Mutations in an antibody Fv designed against the phosphocarrier protein HPr

The starting design is an antibody Fv modelled against the helices and neighbouring strands of the phosphocarrier protein HPr. All structures are computed, so every effect on binding described here is a prediction rather than a measurement.

Target sequence: MKNIIVHVPFEEGLHARPASEITKLCQKFVSDITFIKDTTQIDPKSILGILTLGAGKGDEIRVEVSGEDEEEAVKAIEEFFKEA

Starting design: VH: QVQLVESGGGVVRPGRSLRLSCAASGFTFSKYDFNWVRQAPGKGLEWVAYISSGGSIKYYRDSVKGRFTISRDDSKNTLYLQMNSLRTEDTAVYYCARQPYITIDPDGNIYWDVVWGLGTTVTVSS VL: DIVMTQSPLSLSVTPGEPASISCRSSQSLVIGNGLNLLDWYLQKPGHSPQLLIYLASNRFSGVPDRFSGSGSGTEYTLKISRVEAEDVGVYYCMQPSPKSTTFGQGTKLEIK

In silico complex, binder last:
């Protein structure tokens, strides 16, 4: 299991376009992925989960990844949130 | 053809268990979240449980927590609801439903897709 | 939990006349960049629910254009411009948030 923290870089937060990109990215991996903001947990392989997380620019999201490809998934997620 | 078919309903006494199944076809099951929704006779729709596409996130209505377990087997394209310690107030038609799926086209337009099963009846009575 | 309150709970309508159903949520249903996370369903007698309107105002595929949805924030309305016999059933508003999906009480529509 891997744990990382990312910060939302998008001016309008995790709106529909970045939410769709995150979903597609996470669905490439077999690992279980959880995004956690405050007390809310969602599976980022679900776009509606991401949209209902309520994450705005600068918000901290804790990411938990567990599975066979967890190292690759963590790296991809970190890169996505840094490149914005 | 996109389809959800529930089974496993029946008549049982209070305190007993049932396991509902929902067989899916016509789409990539592993990509989607699912809900169980129930409807007591003559009453409205009531959400019961949710499971995420990875199976790692599950939510339950308070009245079923600790008694019901939602699960999925992606190799069989099947959603389950294990119902333990059944009560008379659990009597309902149980629907499986695919969580609304959002598609975003290149122009940014948002499309919404839903799938519901036909329901299976659970009756809990003495 | 977000409480969804429908009004009226029952309608009796002469065919060809308009109908209007309102739905109020206890919290704003606006998410992301202005999406109104509110769906309308029709459940015809003996059938499973079928989607009519998604995201407050969008007609689902195959739904007649006599159905329209409007509203934002905490107040939403479903309108039927001319009620037909096939429109009989129970109408539900619903917010589909994964953590706690909730339905309105339902509005039963009957033909007078």
């Amino acid at each position: 299991m891997k744990n990382i923290i990312v910060h939302v870089p998008f001016e309008e937060g995790l709106h529909a376009r970045p939410a769709s990109e995150i979903t597609k990215l996470c669905q490439k991996f077999v690992s279980d992925i959880t995004f956690i903001k405050d007390t809310t947990q969602i599976d980022p392989k679900s776009i509606l989960g991401i949209l209902t997380l309520g994450a705005g620019k600068g918000d901290e999201i804790r990411v938990e990844v567990s599975g066979e490809d967890e190292e690759e998934a963590v790296k991809a997620i970190e890169e996505f949130f840094k490149e914005a | 053809q996109v389809q959800l078919v529930e089974s496993g309903g029946g008549v049982v006494r209070p305190g007993r268990s049932l396991r509902l199944s929902c067989a899916a076809s016509g789409f990539t099951f592993s990509k989607y979240d699912f809900n169980w929704v129930r409807q007591a006779p003559g009453k409205g729709l009531e959400w019961v449980a949710y499971i995420s596409s990875g199976g790692s996130i599950k939510y339950y209505r308070d009245s079923v927590k600790g008694r019901f377990t939602i699960s999925r087997d992606d190799s069989k394209n099947t959603l389950y609801l294990q119902m333990n310690s059944l009560r008379t107030e659990d009597t309902a038609v149980y629907y499986c439903a695919r969580q609304p799926y959002i598609t975003i086209d290149p122009d940014g337009n948002i499309y919404w897709d839903v799938v519901w099963g036909l329901g299976t009846t659970v009756t809990v009575s003495s | 939990d977000i409480v969804m309150t429908q009004s009226p709970l029952s309608l009796s309508v002469t065919p060809g006349e308009p109908a209007s159903i309102s739905c109020r949520s206890s919290q704003s249903l606006v998410i992301g960049n202005g999406l109104n996370l509110l769906d309308w369903y029709l459940q015809k007698p003996g059938h499973s629910p079928q989607l009519l309107i998604y995201l407050a105002s969008n007609r689902f595929s195959g739904v007649p254009d006599r159905f329209s949805g409007s509203g934002s924030g905490t107040e939403y309305t479903l309108k039927i411009s001319r009620v037909e016999a096939e429109d009989v059933g129970v109408y539900y508003c619903m917010q589909p948030s994964p953590k706690s999906t909730t339905f309105g009480q339902g509005t039963k529509l009957e033909i007078k």

Binder residues carry the prefix H: (heavy chain) or L: (light chain), and unprefixed residues belong to HPr. Numbering is sequential along each chain and follows no antibody scheme.

At the centre of the interface, H:Q99, H:W112, L:L37, L:P96 and L:P98 surround L48. Nearby, H:I102 meets I47, H:I104 meets A16 and L:I31 meets L51. On one flank, CDR-H2 lies against D32, T34 and the stretch from Q41 to D43, while H:D33 hydrogen-bonds to S46. On the other, L:N33 touches H15 and hydrogen-bonds to E12. Each variant is built on and compared with the working design, the best sequence up to that point.

The interface after H:G54K and H:I57L is predicted to be far less stable. Beforehand, the glycine backbone hydrogen-bonds to D43 and the isoleucine rests on T34, I42 and D43. The variant cannot be placed reliably on HPr, so its contacts are unknown. The loop may need glycine's flexibility or isoleucine's shape, but the two effects cannot be separated.

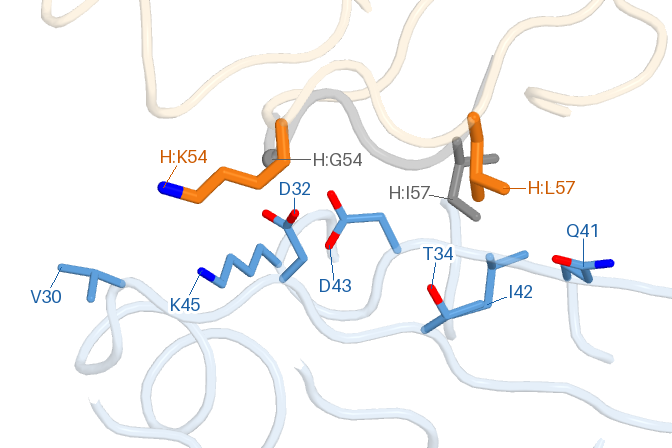
H:I57L and H:G54K near T34, I42 and D43, with old side chains in gray, new ones in orange and target residues in blue. Dashes in these pictures mark polar contacts in a single prediction; some don't hold up in repeat predictions, and the text doesn't count them.

Following H:G54Q and L:L37K, HPr is expected to be bound far worse than by the working design. Again, no dependable binding arrangement emerges. Replacing the glycine may disturb its backbone bond to D43, and lysine brings a charge to where leucine lay against the nonpolar L48. Either could be responsible, and the starting sequence stays in place.

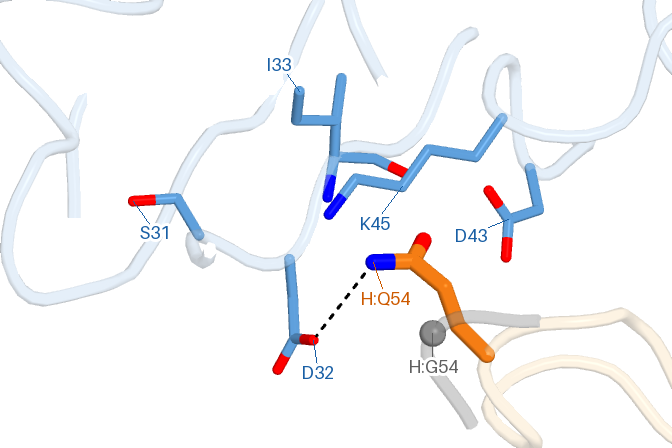
H:G54Q with target residues D32, D43 and K45.

Once H:W112Y and L:N33D are made, the modelled interaction is greatly strengthened. The tyrosine gives up tryptophan's contact with L48 and finds no lasting partner. L:D33 loses the hydrogen bond to E12 and sits near that like charge, but it bonds to H15 and the backbone of A16. A carboxylate suits the exposed backbone amides at the start of a helix, which may outweigh the repulsion. Elsewhere, H:S56 gains a hydrogen bond to D32, H:Y101 to Q27 and L:K99 to T40, while H:D33 releases S46. Neither mutation can be credited alone, and both enter the working design.

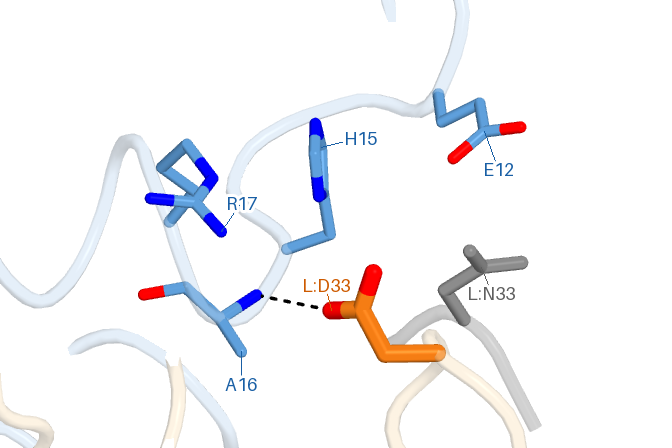
L:N33D beside E12, H15, A16 and R17.

With H:S53T, the computed interface is more stable. Threonine keeps serine's backbone and side-chain hydrogen bonds to D43 and also presses against that residue, so its extra methyl group probably improves the fit. The bond from H:D33 to S46 returns, H:P100 reaches L48 and L:S97 reaches T52, although H:Y101 loses Q27. This mutation is carried forward.

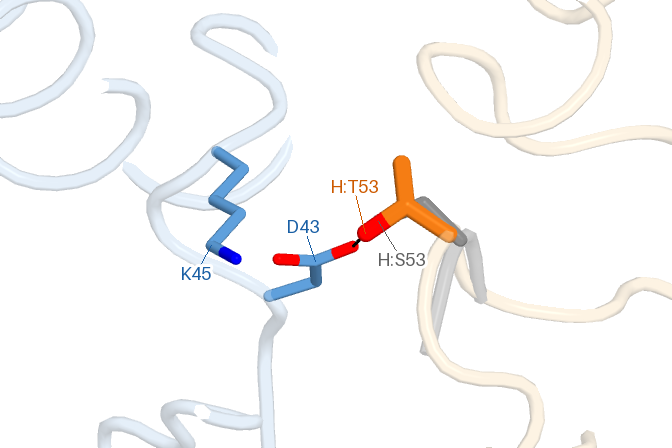
H:S53T beside D43 and K45.

Following H:P100T and L:L37P, predicted binding is far worse than in the working design. Both original residues lie against L48, whereas the threonine only grazes it and the new proline makes no persistent contact with HPr. H:Q99 also leaves L48, and the contacts of H:D33 with S46 and L:S97 with T52 disappear. A loosened enclosure around L48 is a likely cause, though the share of each mutation is unknown.

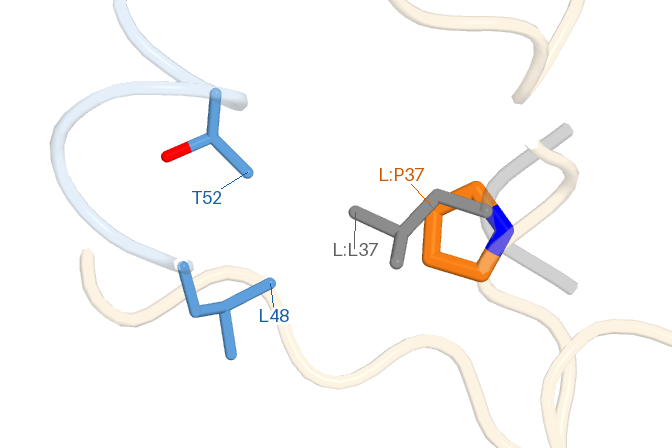
L:L37P with L48 and T52.

Once L:P98H is made, the modelled interaction is undermined. Proline fits against both L48 and T52, but histidine merely brushes T52, and the adjacent L:K99 loses its hydrogen bond to T40. The compact, rigid proline may hold CDR-L3 in a shape that suits this surface.

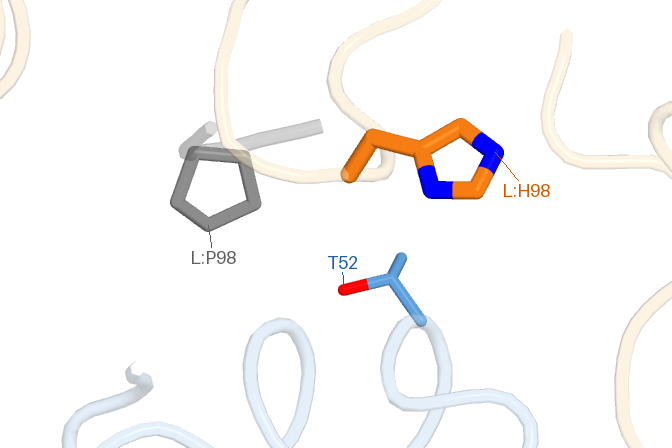
L:P98H near T52, with the previous binder superimposed on the new pose.

The interface after H:I102V is predicted to be about as stable as before. Valine is one carbon shorter but still touches I47 and L48, suggesting that either branched hydrophobic residue serves. H:Q99 loses L48, and L:S97 and L:P98 lose T52, at no evident cost. With nothing gained, the working design keeps isoleucine.

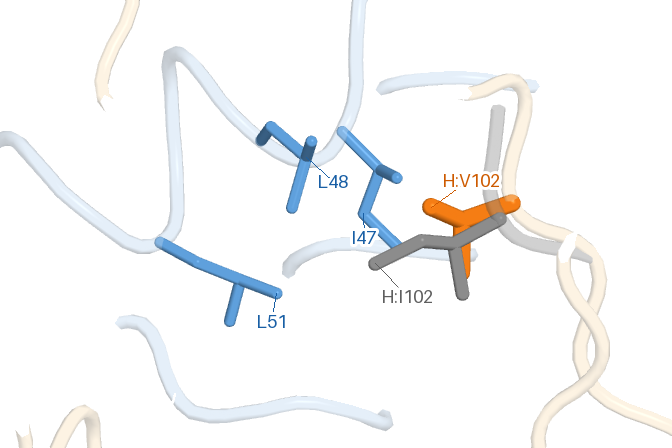
H:I102V with I47, L48 and L51.

Following H:S52Y, HPr is expected to be bound far worse. Serine sits against D43, while tyrosine finds no stable contact and the Fv shifts on the target. H:T53 no longer nestles against D43, H:I57 leaves T34 and H:D33 loses its bond to S46. The position probably lacks room for an aromatic ring.

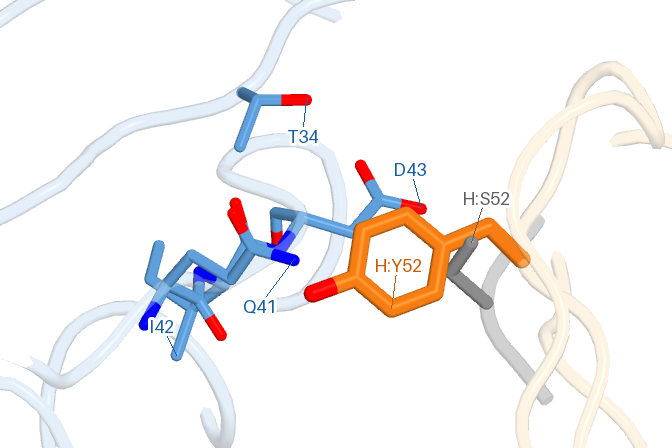
H:S52Y with T34, Q41, I42 and D43.

Once H:I57Y and L:I31F are made, the computed interaction is severely undermined. H:I57 spans T34, Q41, I42 and D43, whereas the tyrosine bonds to K37 and D38 and leans on T40. The phenylalanine keeps L51 and adds S20 and I47. These new contacts come with a displaced Fv, which loses the bond to S46 and the packing of H:T53 against D43 and H:Q99 against L48. One or both rings may be too bulky for the original arrangement.

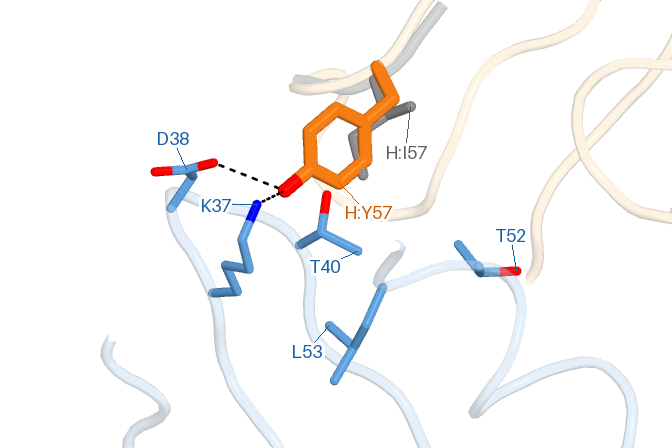
H:I57Y near K37, D38 and T40, with the previous binder superimposed on the new pose.

The interface after L:D33M and L:P98Q is predicted to be less stable. Methionine escapes the like charge of E12 and touches H15, A16 and L51, but gives up aspartate's hydrogen bonds. Glutamine trades proline's contacts with L48 and T52 for a bond to the D43 backbone. Gains elsewhere, including a backbone bond between L:G32 and L51, apparently fail to offset losses that include H:D33 with S46 and H:P100 with L48. The cost cannot be assigned to either mutation alone.

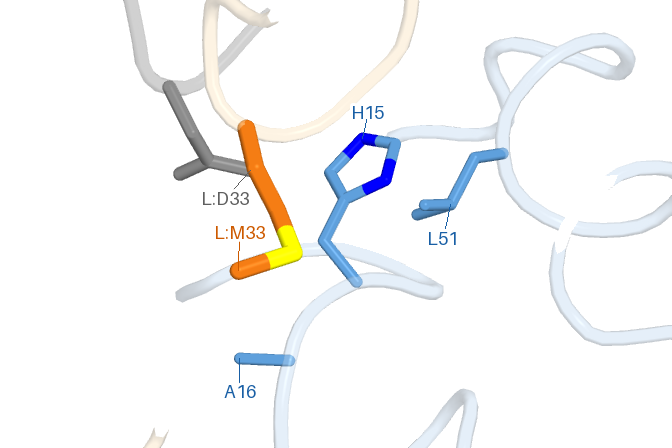
L:D33M near H15, A16 and L51, with the previous binder superimposed on the new pose.

Following H:Q99F, modelled binding is worse than in the working design. Both side chains touch L48, so the local contact does not explain the result. The ring may nudge neighbouring loops: L:K99 gains a bond to T39, but H:S56 loses its bond to D32, H:T53 its packing against D43 and L:S97 its contact with T52.

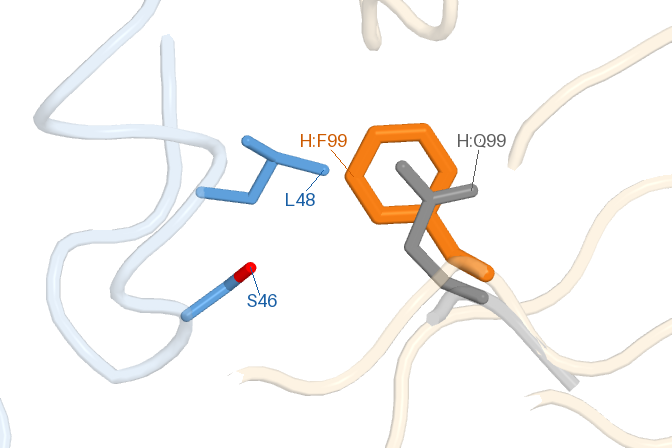
H:Q99F beside S46 and L48.

Once L:L37Y is made, the predicted interaction is greatly weakened. Tyrosine keeps leucine's contact with L48 and adds L51, H:Y101 regains Q27, and L:D33 is no longer close to E12, while L:S97 leaves T52. These mostly favorable-looking changes do not account for so large a decline. The site may simply accommodate leucine better than a larger, more polar ring.

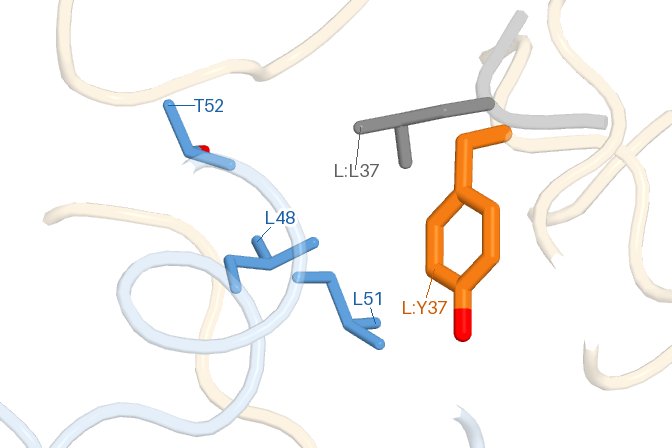
L:L37Y with L48, L51 and T52.

With L:P98M, the computed interface is less stable. Methionine reaches I42 and G49 in place of L48 and T52. L:I31 picks up T52, but L:S97 loses it, H:P100 loses L48 and H:D33 loses S46. As with histidine and glutamine here, the missing proline ring may matter more than the polarity of its replacement.

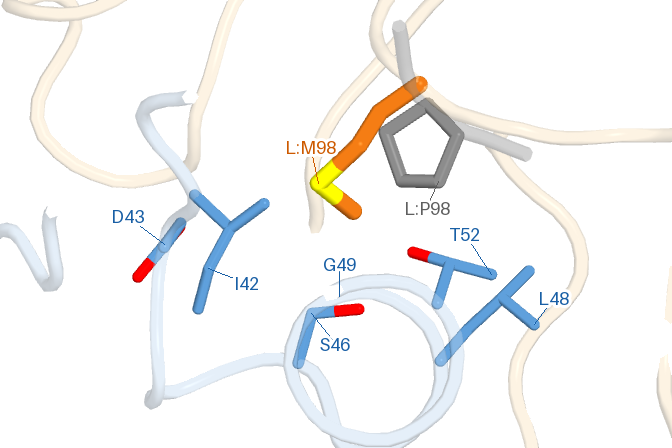
L:P98M with I42, L48, G49 and T52.

Following H:Y50P and H:I57P, HPr is expected to be bound far worse than by the working design. The tyrosine only skims D43, while the isoleucine covers T34, Q41, I42 and D43, and neither proline holds a contact with the target. The Fv moves, and H:T53 loses both its hydrogen bonds to D43 along with its packing there. Proline restricts the backbone and lacks an amide hydrogen, so either mutation could distort CDR-H2.

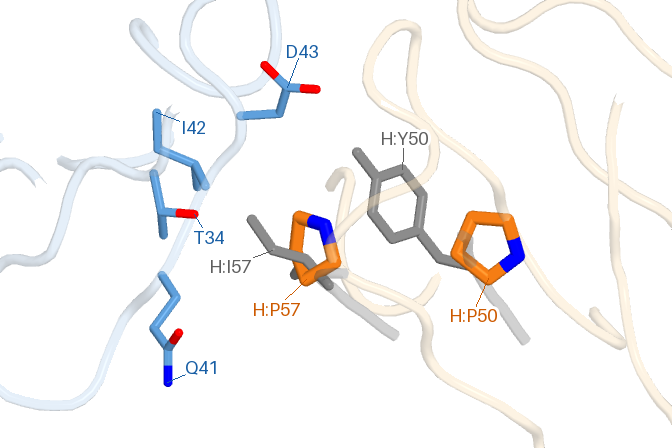
H:I57P and H:Y50P with T34, Q41, I42 and D43.

Once H:D33E is made, the modelled interaction is strengthened. Both acids hydrogen-bond to S46 and lie near the like charge of D43, so the direct contacts leave the gain unexplained, although the longer glutamate may reach S46 with less strain. H:Y101 regains its bond to Q27, while L:S97 leaves T52 and L:P98 leaves L48. The mutation is retained.

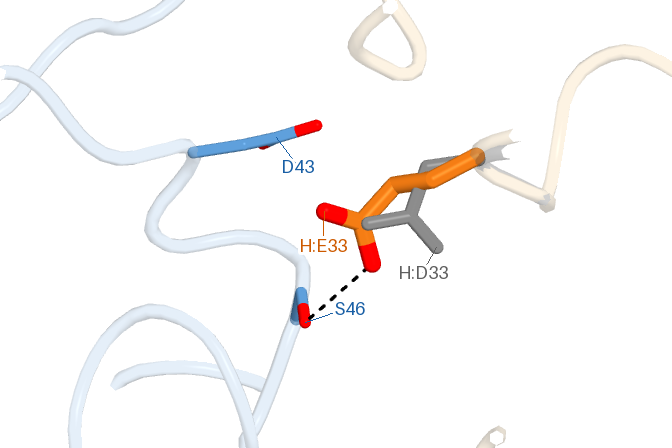
H:D33E beside D43 and S46.

The best design overall carries H:D33E, H:S53T, H:W112Y and L:N33D. It is predicted to bind far better than the starting design, and its interface is modelled with confidence.

Final design: VH: QVQLVESGGGVVRPGRSLRLSCAASGFTFSKYEFNWVRQAPGKGLEWVAYISTGGSIKYYRDSVKGRFTISRDDSKNTLYLQMNSLRTEDTAVYYCARQPYITIDPDGNIYYDVVWGLGTTVTVSS VL: DIVMTQSPLSLSVTPGEPASISCRSSQSLVIGDGLNLLDWYLQKPGHSPQLLIYLASNRFSGVPDRFSGSGSGTEYTLKISRVEAEDVGVYYCMQPSPKSTTFGQGTKLEIK

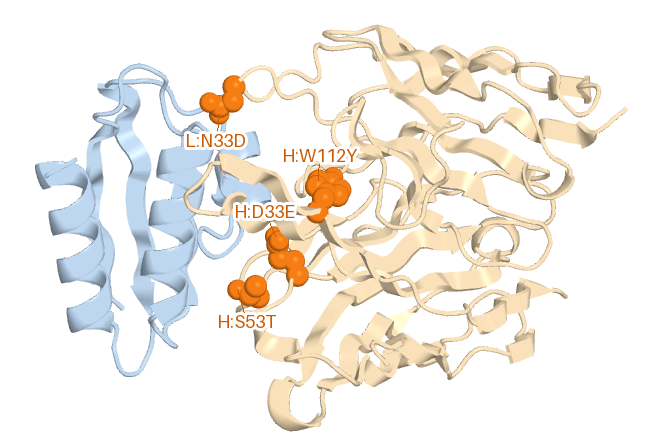
The final complex, with HPr in pale blue, the Fv in pale orange and the side chains that differ from the starting design as orange spheres.

The predictions favor a binder that covers I47, L48, L51 and T52 with compact, mostly nonpolar side chains. These include L:I31, L:L37, L:P96, L:P98 and either isoleucine or valine at H:102, with glutamine preferred to phenylalanine at H:99. Around D43, they favor a close-fitting CDR-H2, with a small serine at H:52, a hydrogen-bonding threonine at H:53 and probably H:G54 and H:I57, although those two are changed only alongside other mutations. Acidic side chains appear acceptable near the target's own acids when they make hydrogen bonds, as H:E33 does with S46 and L:D33 with H15 and the A16 backbone, though the gain with L:D33 cannot be separated from H:W112Y. The predictions disfavor the aromatic rings tried at H:52, H:99 and L:37, replacement of L:P98, and the variants that put new prolines into the contact loops. Extra contacts alone do not ensure better predicted binding, and keeping the fit around L48 and D43 seems to matter more.